# Nanobody substitutions against a PadR family regulator

The target is a PadR family transcriptional regulator from Draconibacterium.

Target sequence: MAKPISKSLMGATSMLMILSILKQKDSYGYEISKILFKESDGRIDWQAGSLYPILKKMEKQGLIKSDWLIEDNSRARRYYTILDKGLEKMDELREDWQLLCTILNKLLVNAGAEPITKE

Starting nanobody, numbered sequentially: QVQLVETGGGLVQAGGSLRLSCAASGSTSGIVAMGWFRQAPGKEREFVATIGLIGGTTYYADSVKGRFTISRDNGKNMVYLQMHSLKPEDTAIYYCAAARPLPGSPGEVEAYWGQGTQVTVSS

Co-folded model of the target and the binder:
Amino acid sequence: MAKPISKSLMGATSMLMILSILKQKDSYGYEISKILFKESDGRIDWQAGSLYPILKKMEKQGLIKSDWLIEDNSRARRYYTILDKGLEKMDELREDWQLLCTILNKLLVNAGAEPITKE
Amino acid sequence: QVQLVETGGGLVQAGGSLRLSCAASGSTSGIVAMGWFRQAPGKEREFVATIGLIGGTTYYADSVKGRFTISRDNGKNMVYLQMHSLKPEDTAIYYCAAARPLPGSPGEVEAYWGQGTQVTVSS
Repeated sequence: MAKPISKSLMGATSMLMILSILKQKDSYGYEISKILFKESDGRIDWQAGSLYPILKKMEKQGLIKSDWLIEDNSRARRYYTILDKGLEKMDELREDWQLLCTILNKLLVNAGAEPITKE
Repeated sequence: QVQLVETGGGLVQAGGSLRLSCAASGSTSGIVAMGWFRQAPGKEREFVATIGLIGGTTYYADSVKGRFTISRDNGKNMVYLQMHSLKPEDTAIYYCAAARPLPGSPGEVEAYWGQGTQVTVSS
């Protein structure tokens, strides 16, 4: 039923999506994947092997930080928090994405194809 | 191989203060979080507070926010629970807990527990 979003587009947009979620609330990896699954109506279904390497890269770049917290019933989760550099990166990526969409719309129309957006 | 020993429990009047300590010993490398739970007679053990040992992030149960403070020493072997404005409903055995990530199992931990220390708050 739901067709997955292409792997290459997911790779290009993953950081922006993760930063957007963390701007709203500190979160742990499984929760991030569940939010994306729900918001995409099942079209984004990240596995642990895909998500955690991205989170590790983002932490190394100083965009986010993490810490471990013990929860009820002696379970612990690794929580991630967006940092100021992450907020700046989010704005940069949003602007880059908007520009890319403008360029692609022009090229698609010139090729006789439907544009990505009406506006 | 991780032993947790709680100290500082005792009897205190309502409105009073106590400071609990938890000392971790043995194979303590790799512990990433510590915390406090409590269990009153006839009730399930409940979460009180936790502290992340990497970044020092703290989180509290709603019932103790503003009254309890969890902290750690720089050596990561001691964790403290400073309790103020104690109420009779805070009466419980307080347990220290510690977590170490399981290798190769993201998000899973090995948990360790102390034997507990009694806190009794009289009215």

All structures and binding effects described here come from prediction, not measurement.

## Thr50Val + Ile51Val + Ala111Ser

In this model, these substitutions appear to leave the binder far worse at binding. In the starting design, CDR2's Thr50 lies against target Leu69 and Ile70 and hydrogen-bonds to the Ile70 backbone, while Ile51 and Ala111 only graze the target. The candidate has no reliable pose, so the cause is unclear.

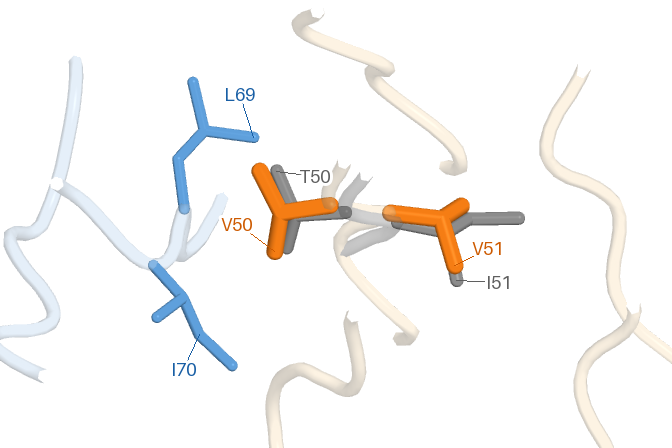
Thr50Val and Ile51Val near target Leu69 and Ile70, with old side chains gray, new ones orange and target residues blue. Only one of the repeated predictions is pictured each time, with dashes for its possible hydrogen bonds; the text follows the consensus of the predictions, so the two can differ.

## Val32Ala + Gly52Asp

This pair sharply weakens predicted binding. Val32 in CDR1 rests on target Trp68, and Gly52 in CDR2 skims target residues 67–69. The candidate cannot be placed with confidence. Alanine may cover too little of the ring, or aspartate may crowd and repel target Asp67.

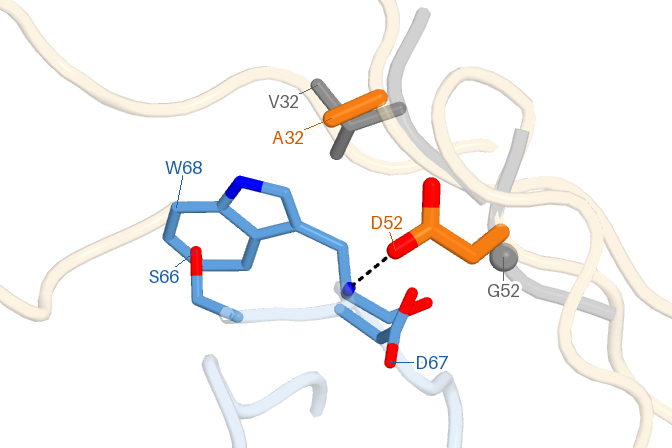
Gly52Asp and Val32Ala beside target Ser66, Asp67 and Trp68.

## Ala97Ile + Gly107Asp

The binder with these CDR3 substitutions is predicted to outbind the starting design and becomes the running best. Both original residues hardly reach the target. Ile97 now meets target Ile70 and Ser74, Asp107 hydrogen-bonds to target Tyr52, and framework Phe37 also reaches Ser74. Better-filled space plausibly helps, though neither substitution is isolated.

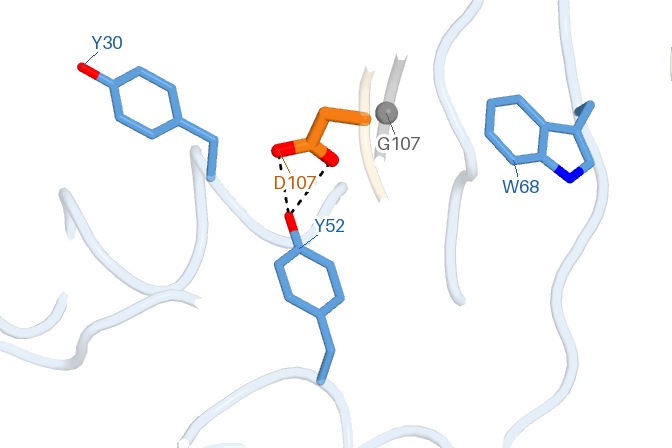
Gly107Asp with target Tyr30, Tyr52 and Trp68.

## Val32Thr + Val109Ser

Judged against the running best, this candidate's modelled hold is neither firmer nor looser. Threonine, shaped like valine, keeps position 32 against target Trp68. In CDR3, Ser109 gives up Trp68 but stays on target Ala76 and hydrogen-bonds to its backbone, perhaps an even trade.

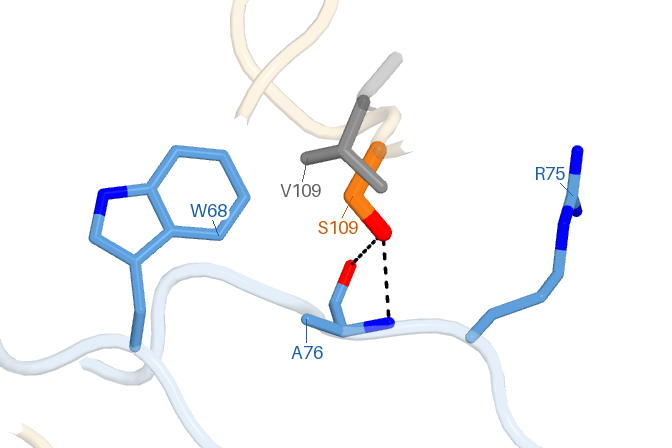
Val109Ser with target Trp68, Arg75 and Ala76.

## Asp107Ile

Asp107Ile, placed in the running best, leaves predicted binding about where it was. Nonpolar contact with target Tyr52 replaces the hydrogen bond. Tyrosine offers both a ring and a hydroxyl, which may explain why either partner serves.

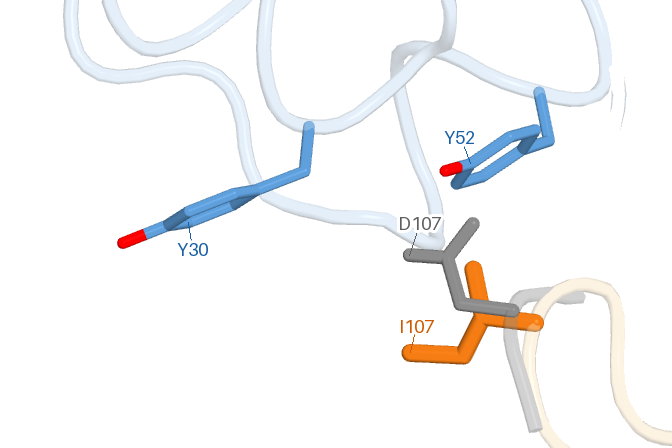
Asp107Ile beside target Tyr30 and Tyr52.

## Gly55Trp + Pro106Arg + Asp107Ser

In this model, the binder appears no better or worse for these changes. Trp55 in CDR2 keeps glycine's backbone hydrogen bond to target Asp67 and adds contact with it and Lys65. Arg106 in CDR3 retains target Tyr52 and reaches Ala48, while Ser107 loses the Tyr52 hydrogen bond. Gains and losses may cancel, or all may be minor.

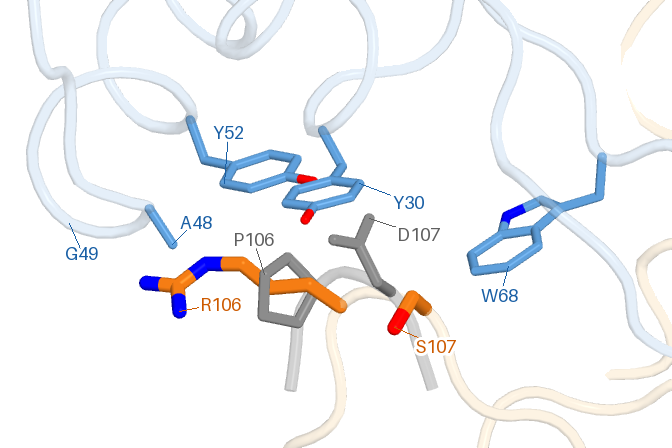
Pro106Arg and Asp107Ser around target Ala48, Tyr52 and Trp68.

## Gly35Ser + Ile54Ala

Together these greatly weaken computed binding. Ser35 in CDR1 presses on target Ile70, which glycine only brushed. Ala54 in CDR2 loses the backbone hydrogen bond to target Asp67, and binder Phe37 and Ile97 lose target Ser74. Crowding at 35 or a reshaped CDR2 could be unseating the binder.

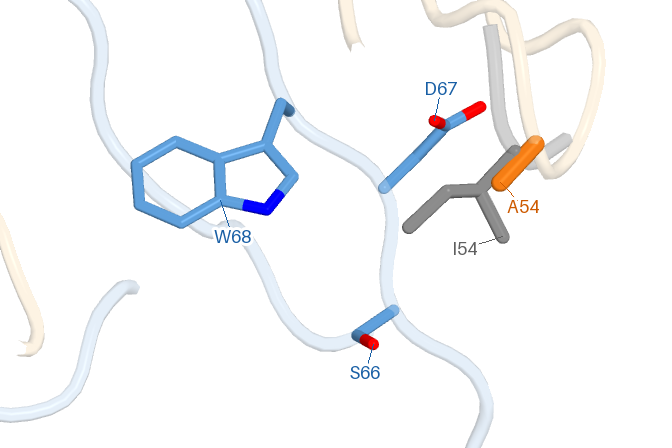
Ile54Ala beside target Ser66, Asp67 and Trp68.

## Gly55Arg

The binder with Gly55Arg roughly matches the running best in predicted binding. Arginine keeps the backbone bond to target Asp67, forms a salt bridge with target Glu59, hydrogen-bonds to the Ser66 backbone and lies along Lys65 and Asp67. Binder Ile54 also reaches target Trp68. The cost of desolvating and ordering a long charged side chain may offset these additions.

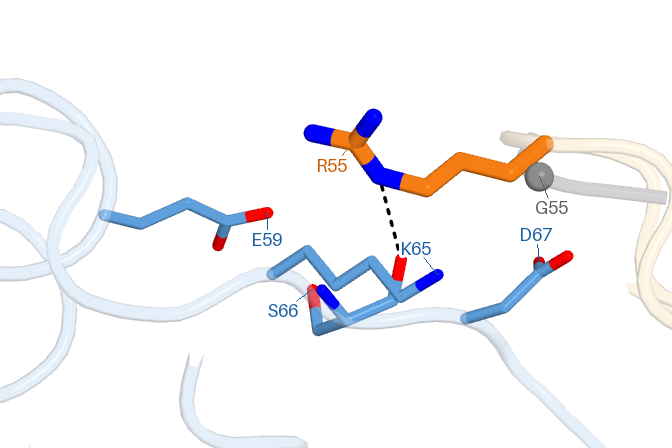
Gly55Arg with target Glu59, Lys65, Ser66 and Asp67.

## Thr57Ser

This candidate's predicted grip is much the same as the running best's. Serine preserves CDR2's backbone and side-chain hydrogen bonds to target Asp67 but loses contact with Leu69. Threonine's methyl group therefore seems dispensable.

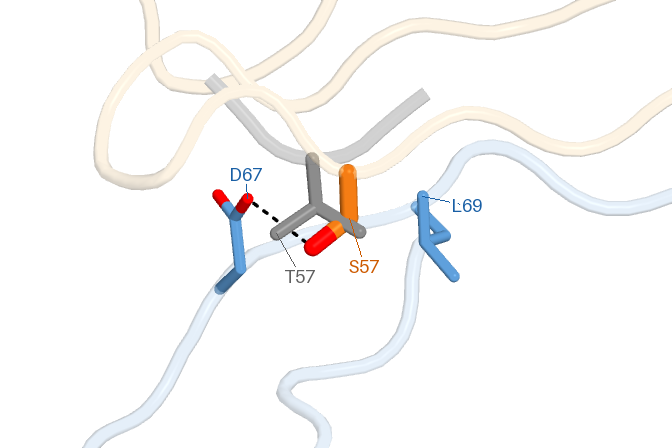
Thr57Ser beside target Asp67 and Leu69.

## Val109Leu

Val109Leu shifts predicted binding unfavorably. Both residues touch target Trp68 and Ala76, so the contacts do not explain the loss. Since the smaller serine was tolerated alongside Val32Thr, leucine may be too long here.

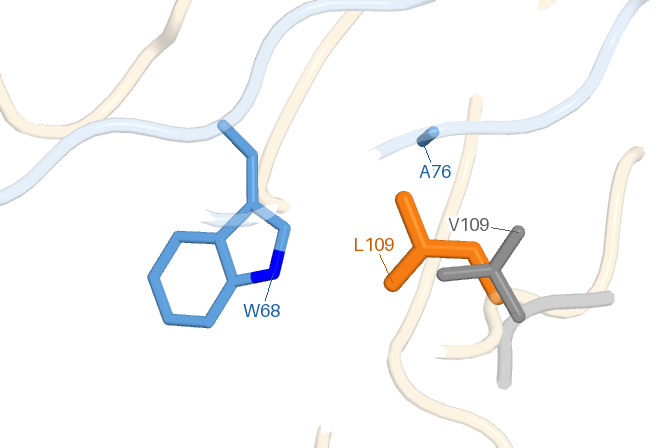
Val109Leu with target Trp68 and Ala76.

## Ile51Ser + Gly55Phe + Gly56Glu

In this model, these CDR2 substitutions appear to make a poorer binder. Positions 55 and 56 keep their backbone bonds to target Asp67, and Phe55 adds contact along target residues 65–67. Ser51, like isoleucine, only grazes target Trp68. No lost contact accounts for the decline, though Ile51 may support the loop from within.

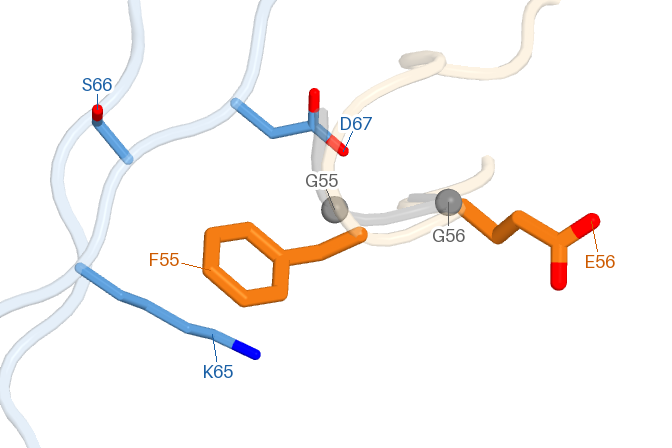
Gly55Phe and Gly56Glu along target Lys65, Ser66 and Asp67.

## Gly55Arg + Gly56Asp + Ala111Ile

These substitutions strengthen predicted binding and give the new running best. Arg55 again pairs with target Glu59, Asp56 keeps the backbone bond to target Asp67, and Ile111 in CDR3 remains peripheral. Binder Leu53 gains a backbone bond to Asp67, and Ile54 settles against Asp67 and Trp68. Meanwhile, Thr50 loses its nonpolar contact with target Ile70, and Thr57 loses Leu69. Gly55Arg alone was neutral, so the gain presumably needs at least one of its partners, perhaps through a better-seated CDR2.

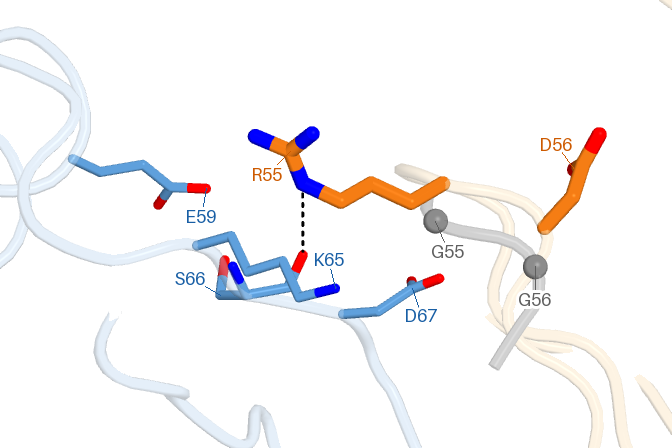
Gly55Arg and Gly56Asp with target Glu59, Lys65, Ser66 and Asp67.

## Pro101Leu

The binder with Pro101Leu is expected to outbind the running best, and replaces it. This CDR3 position contacts target Trp68 both before and after, so no new partner explains the gain. Leucine may cover the indole ring better, or removing proline may let the loop relax.

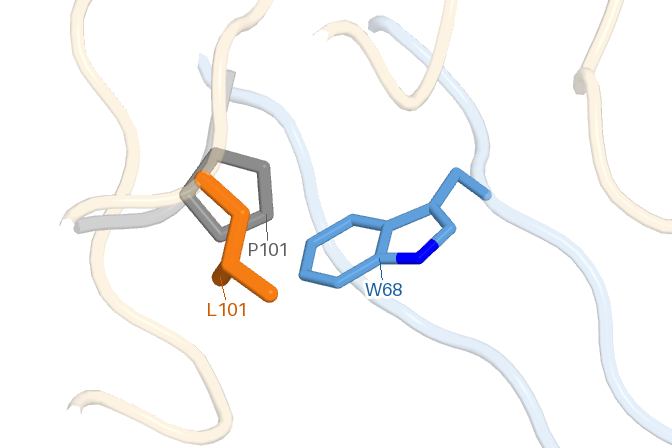
Pro101Leu against target Trp68.

## Gly35Phe + Asp56Tyr

Against the running best, this candidate's predicted hold is far looser, and no trustworthy pose emerges. Gly35 lies just off target Ile70, and Asp56 bonds through its backbone to target Asp67. Either aromatic could be responsible, but both candidates that enlarge position 35 fare badly, suggesting little room there.

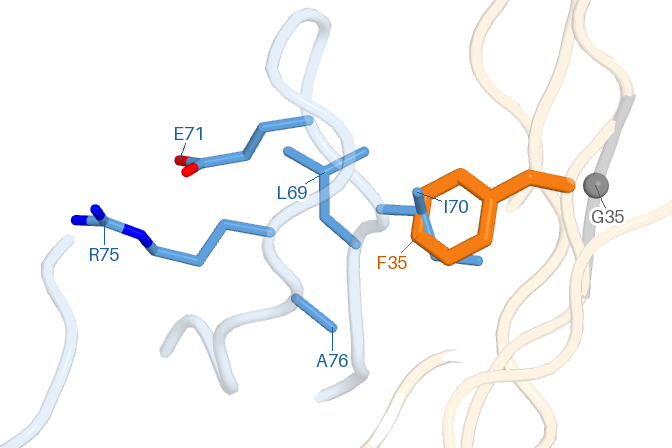
Gly35Phe, laid onto the earlier design's pose, near target Leu69, Ile70, Glu71, Arg75 and Ala76.

## Tyr59Met + Ile97Lys + Ala99Trp

These substitutions shift modelled binding steeply downward. Met59 in CDR2 keeps target Leu69 and adds Ile70. Lys97 trades contact with target Ile70 and Ser74 for a hydrogen bond to the Asn73 backbone. Trp99 keeps Ile70, reaches Ala76 and bonds to the Ser74 backbone. However, binder Ala33 and Phe37 both lose Ile70, and Ala33 also loses Trp68. Added bulk and charge probably disrupt this nonpolar cluster.

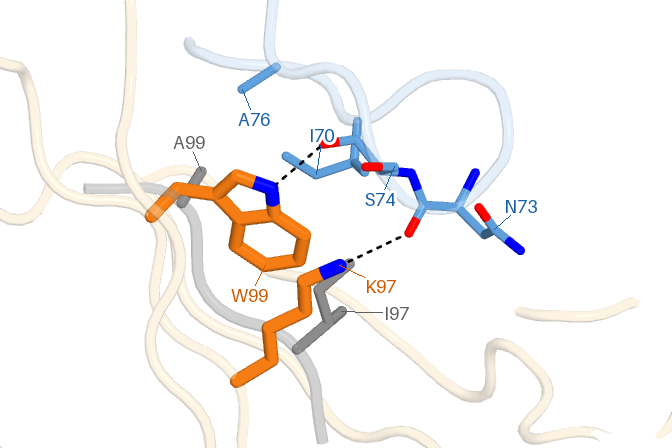
Ala99Trp and Ile97Lys around target Ile70, Asn73, Ser74 and Ala76.

## Pro106Thr

In this model, Pro106Thr appears to make little difference to binding. Threonine takes over proline's contact with target Tyr52, while binder Val109 slips off target Ala76. The proline ring seems unnecessary here.

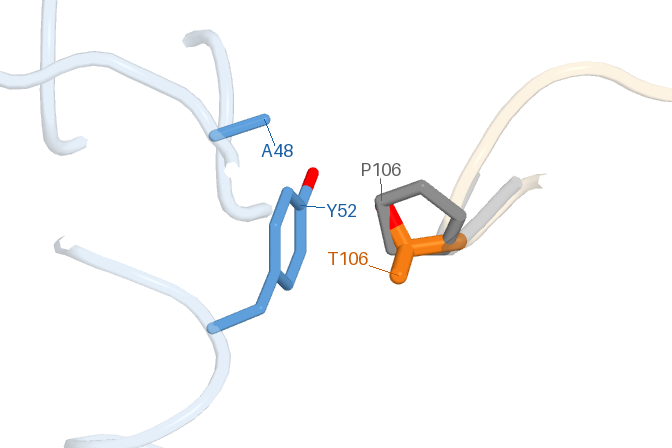
Pro106Thr near target Ala48 and Tyr52.

## Thr50Ala

Thr50Ala leaves predicted binding essentially as is. Alanine touches target Ile70 but loses threonine's hydrogen bond to its backbone and the Leu69 contact. Binder Ala33, Ala99 and Val109 also lose target Trp68, Ile70 and Ala76, respectively. The hydrogen bond thus seems dispensable, and its loss is an unlikely sole cause of the first candidate's large decline.

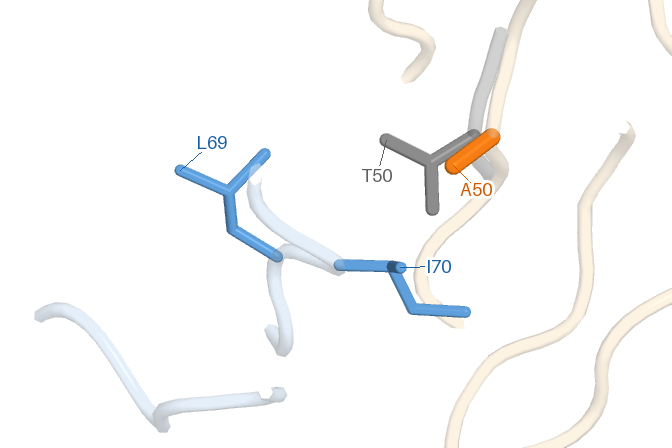
Thr50Ala beside target Leu69 and Ile70.

## The resulting design

The overall best carries Gly55Arg + Gly56Asp + Ala97Ile + Pro101Leu + Gly107Asp + Ala111Ile. It is predicted to bind far better than the starting design, with a confidently modelled interface.

Final sequence: QVQLVETGGGLVQAGGSLRLSCAASGSTSGIVAMGWFRQAPGKEREFVATIGLIRDTTYYADSVKGRFTISRDNGKNMVYLQMHSLKPEDTAIYYCIAARLLPGSPDEVEIYWGQGTQVTVSS

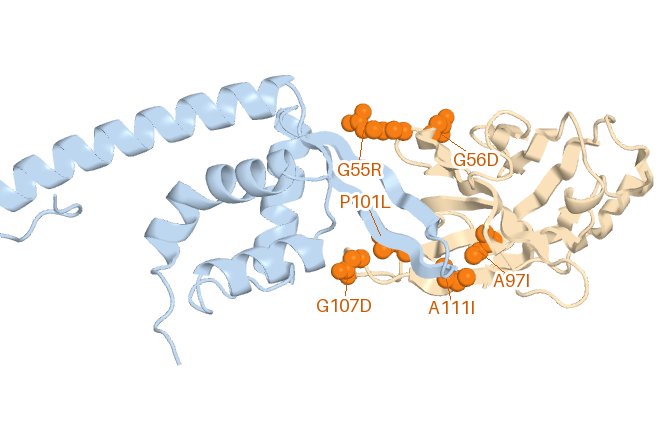
The final complex, with the target pale blue, the binder pale orange and side chains that differ from the start as orange spheres.

## What the target wants

The predictions favor a binder built around the target strand running from Asp67 to Ile70. Asp67 takes backbone hydrogen bonds from binder residues 53–57, plus a side-chain bond from threonine or serine at 57. The Arg55 and Asp56 pairing belongs to the best design, although the salt bridge to target Glu59 brings no gain alone.

Target Trp68 favors nonpolar cover from binder Val32, Ala33, Ile54, Leu101 and Val109, with Pro101Leu the only improvement isolated to one substitution. Target Ile70 sits among binder Ala33, Phe37, Ile97 and Ala99, a mix of small and larger hydrophobic side chains worth preserving. Framework Phe37, Phe47 and Trp113 extend the interface over target Asp72 and Ser74. Binder positions 106 and 107, facing target Tyr52, accept varied chemistry, and position 50 tolerates alanine.

The predictions disfavor leucine at binder position 109. On the less certain evidence of combined substitutions, they also favor keeping Gly35, Ile51, Gly52 and Ile54, and avoiding charge at 97 or bulk at 99. Extra contacts alone are a poor guide to stronger predicted binding.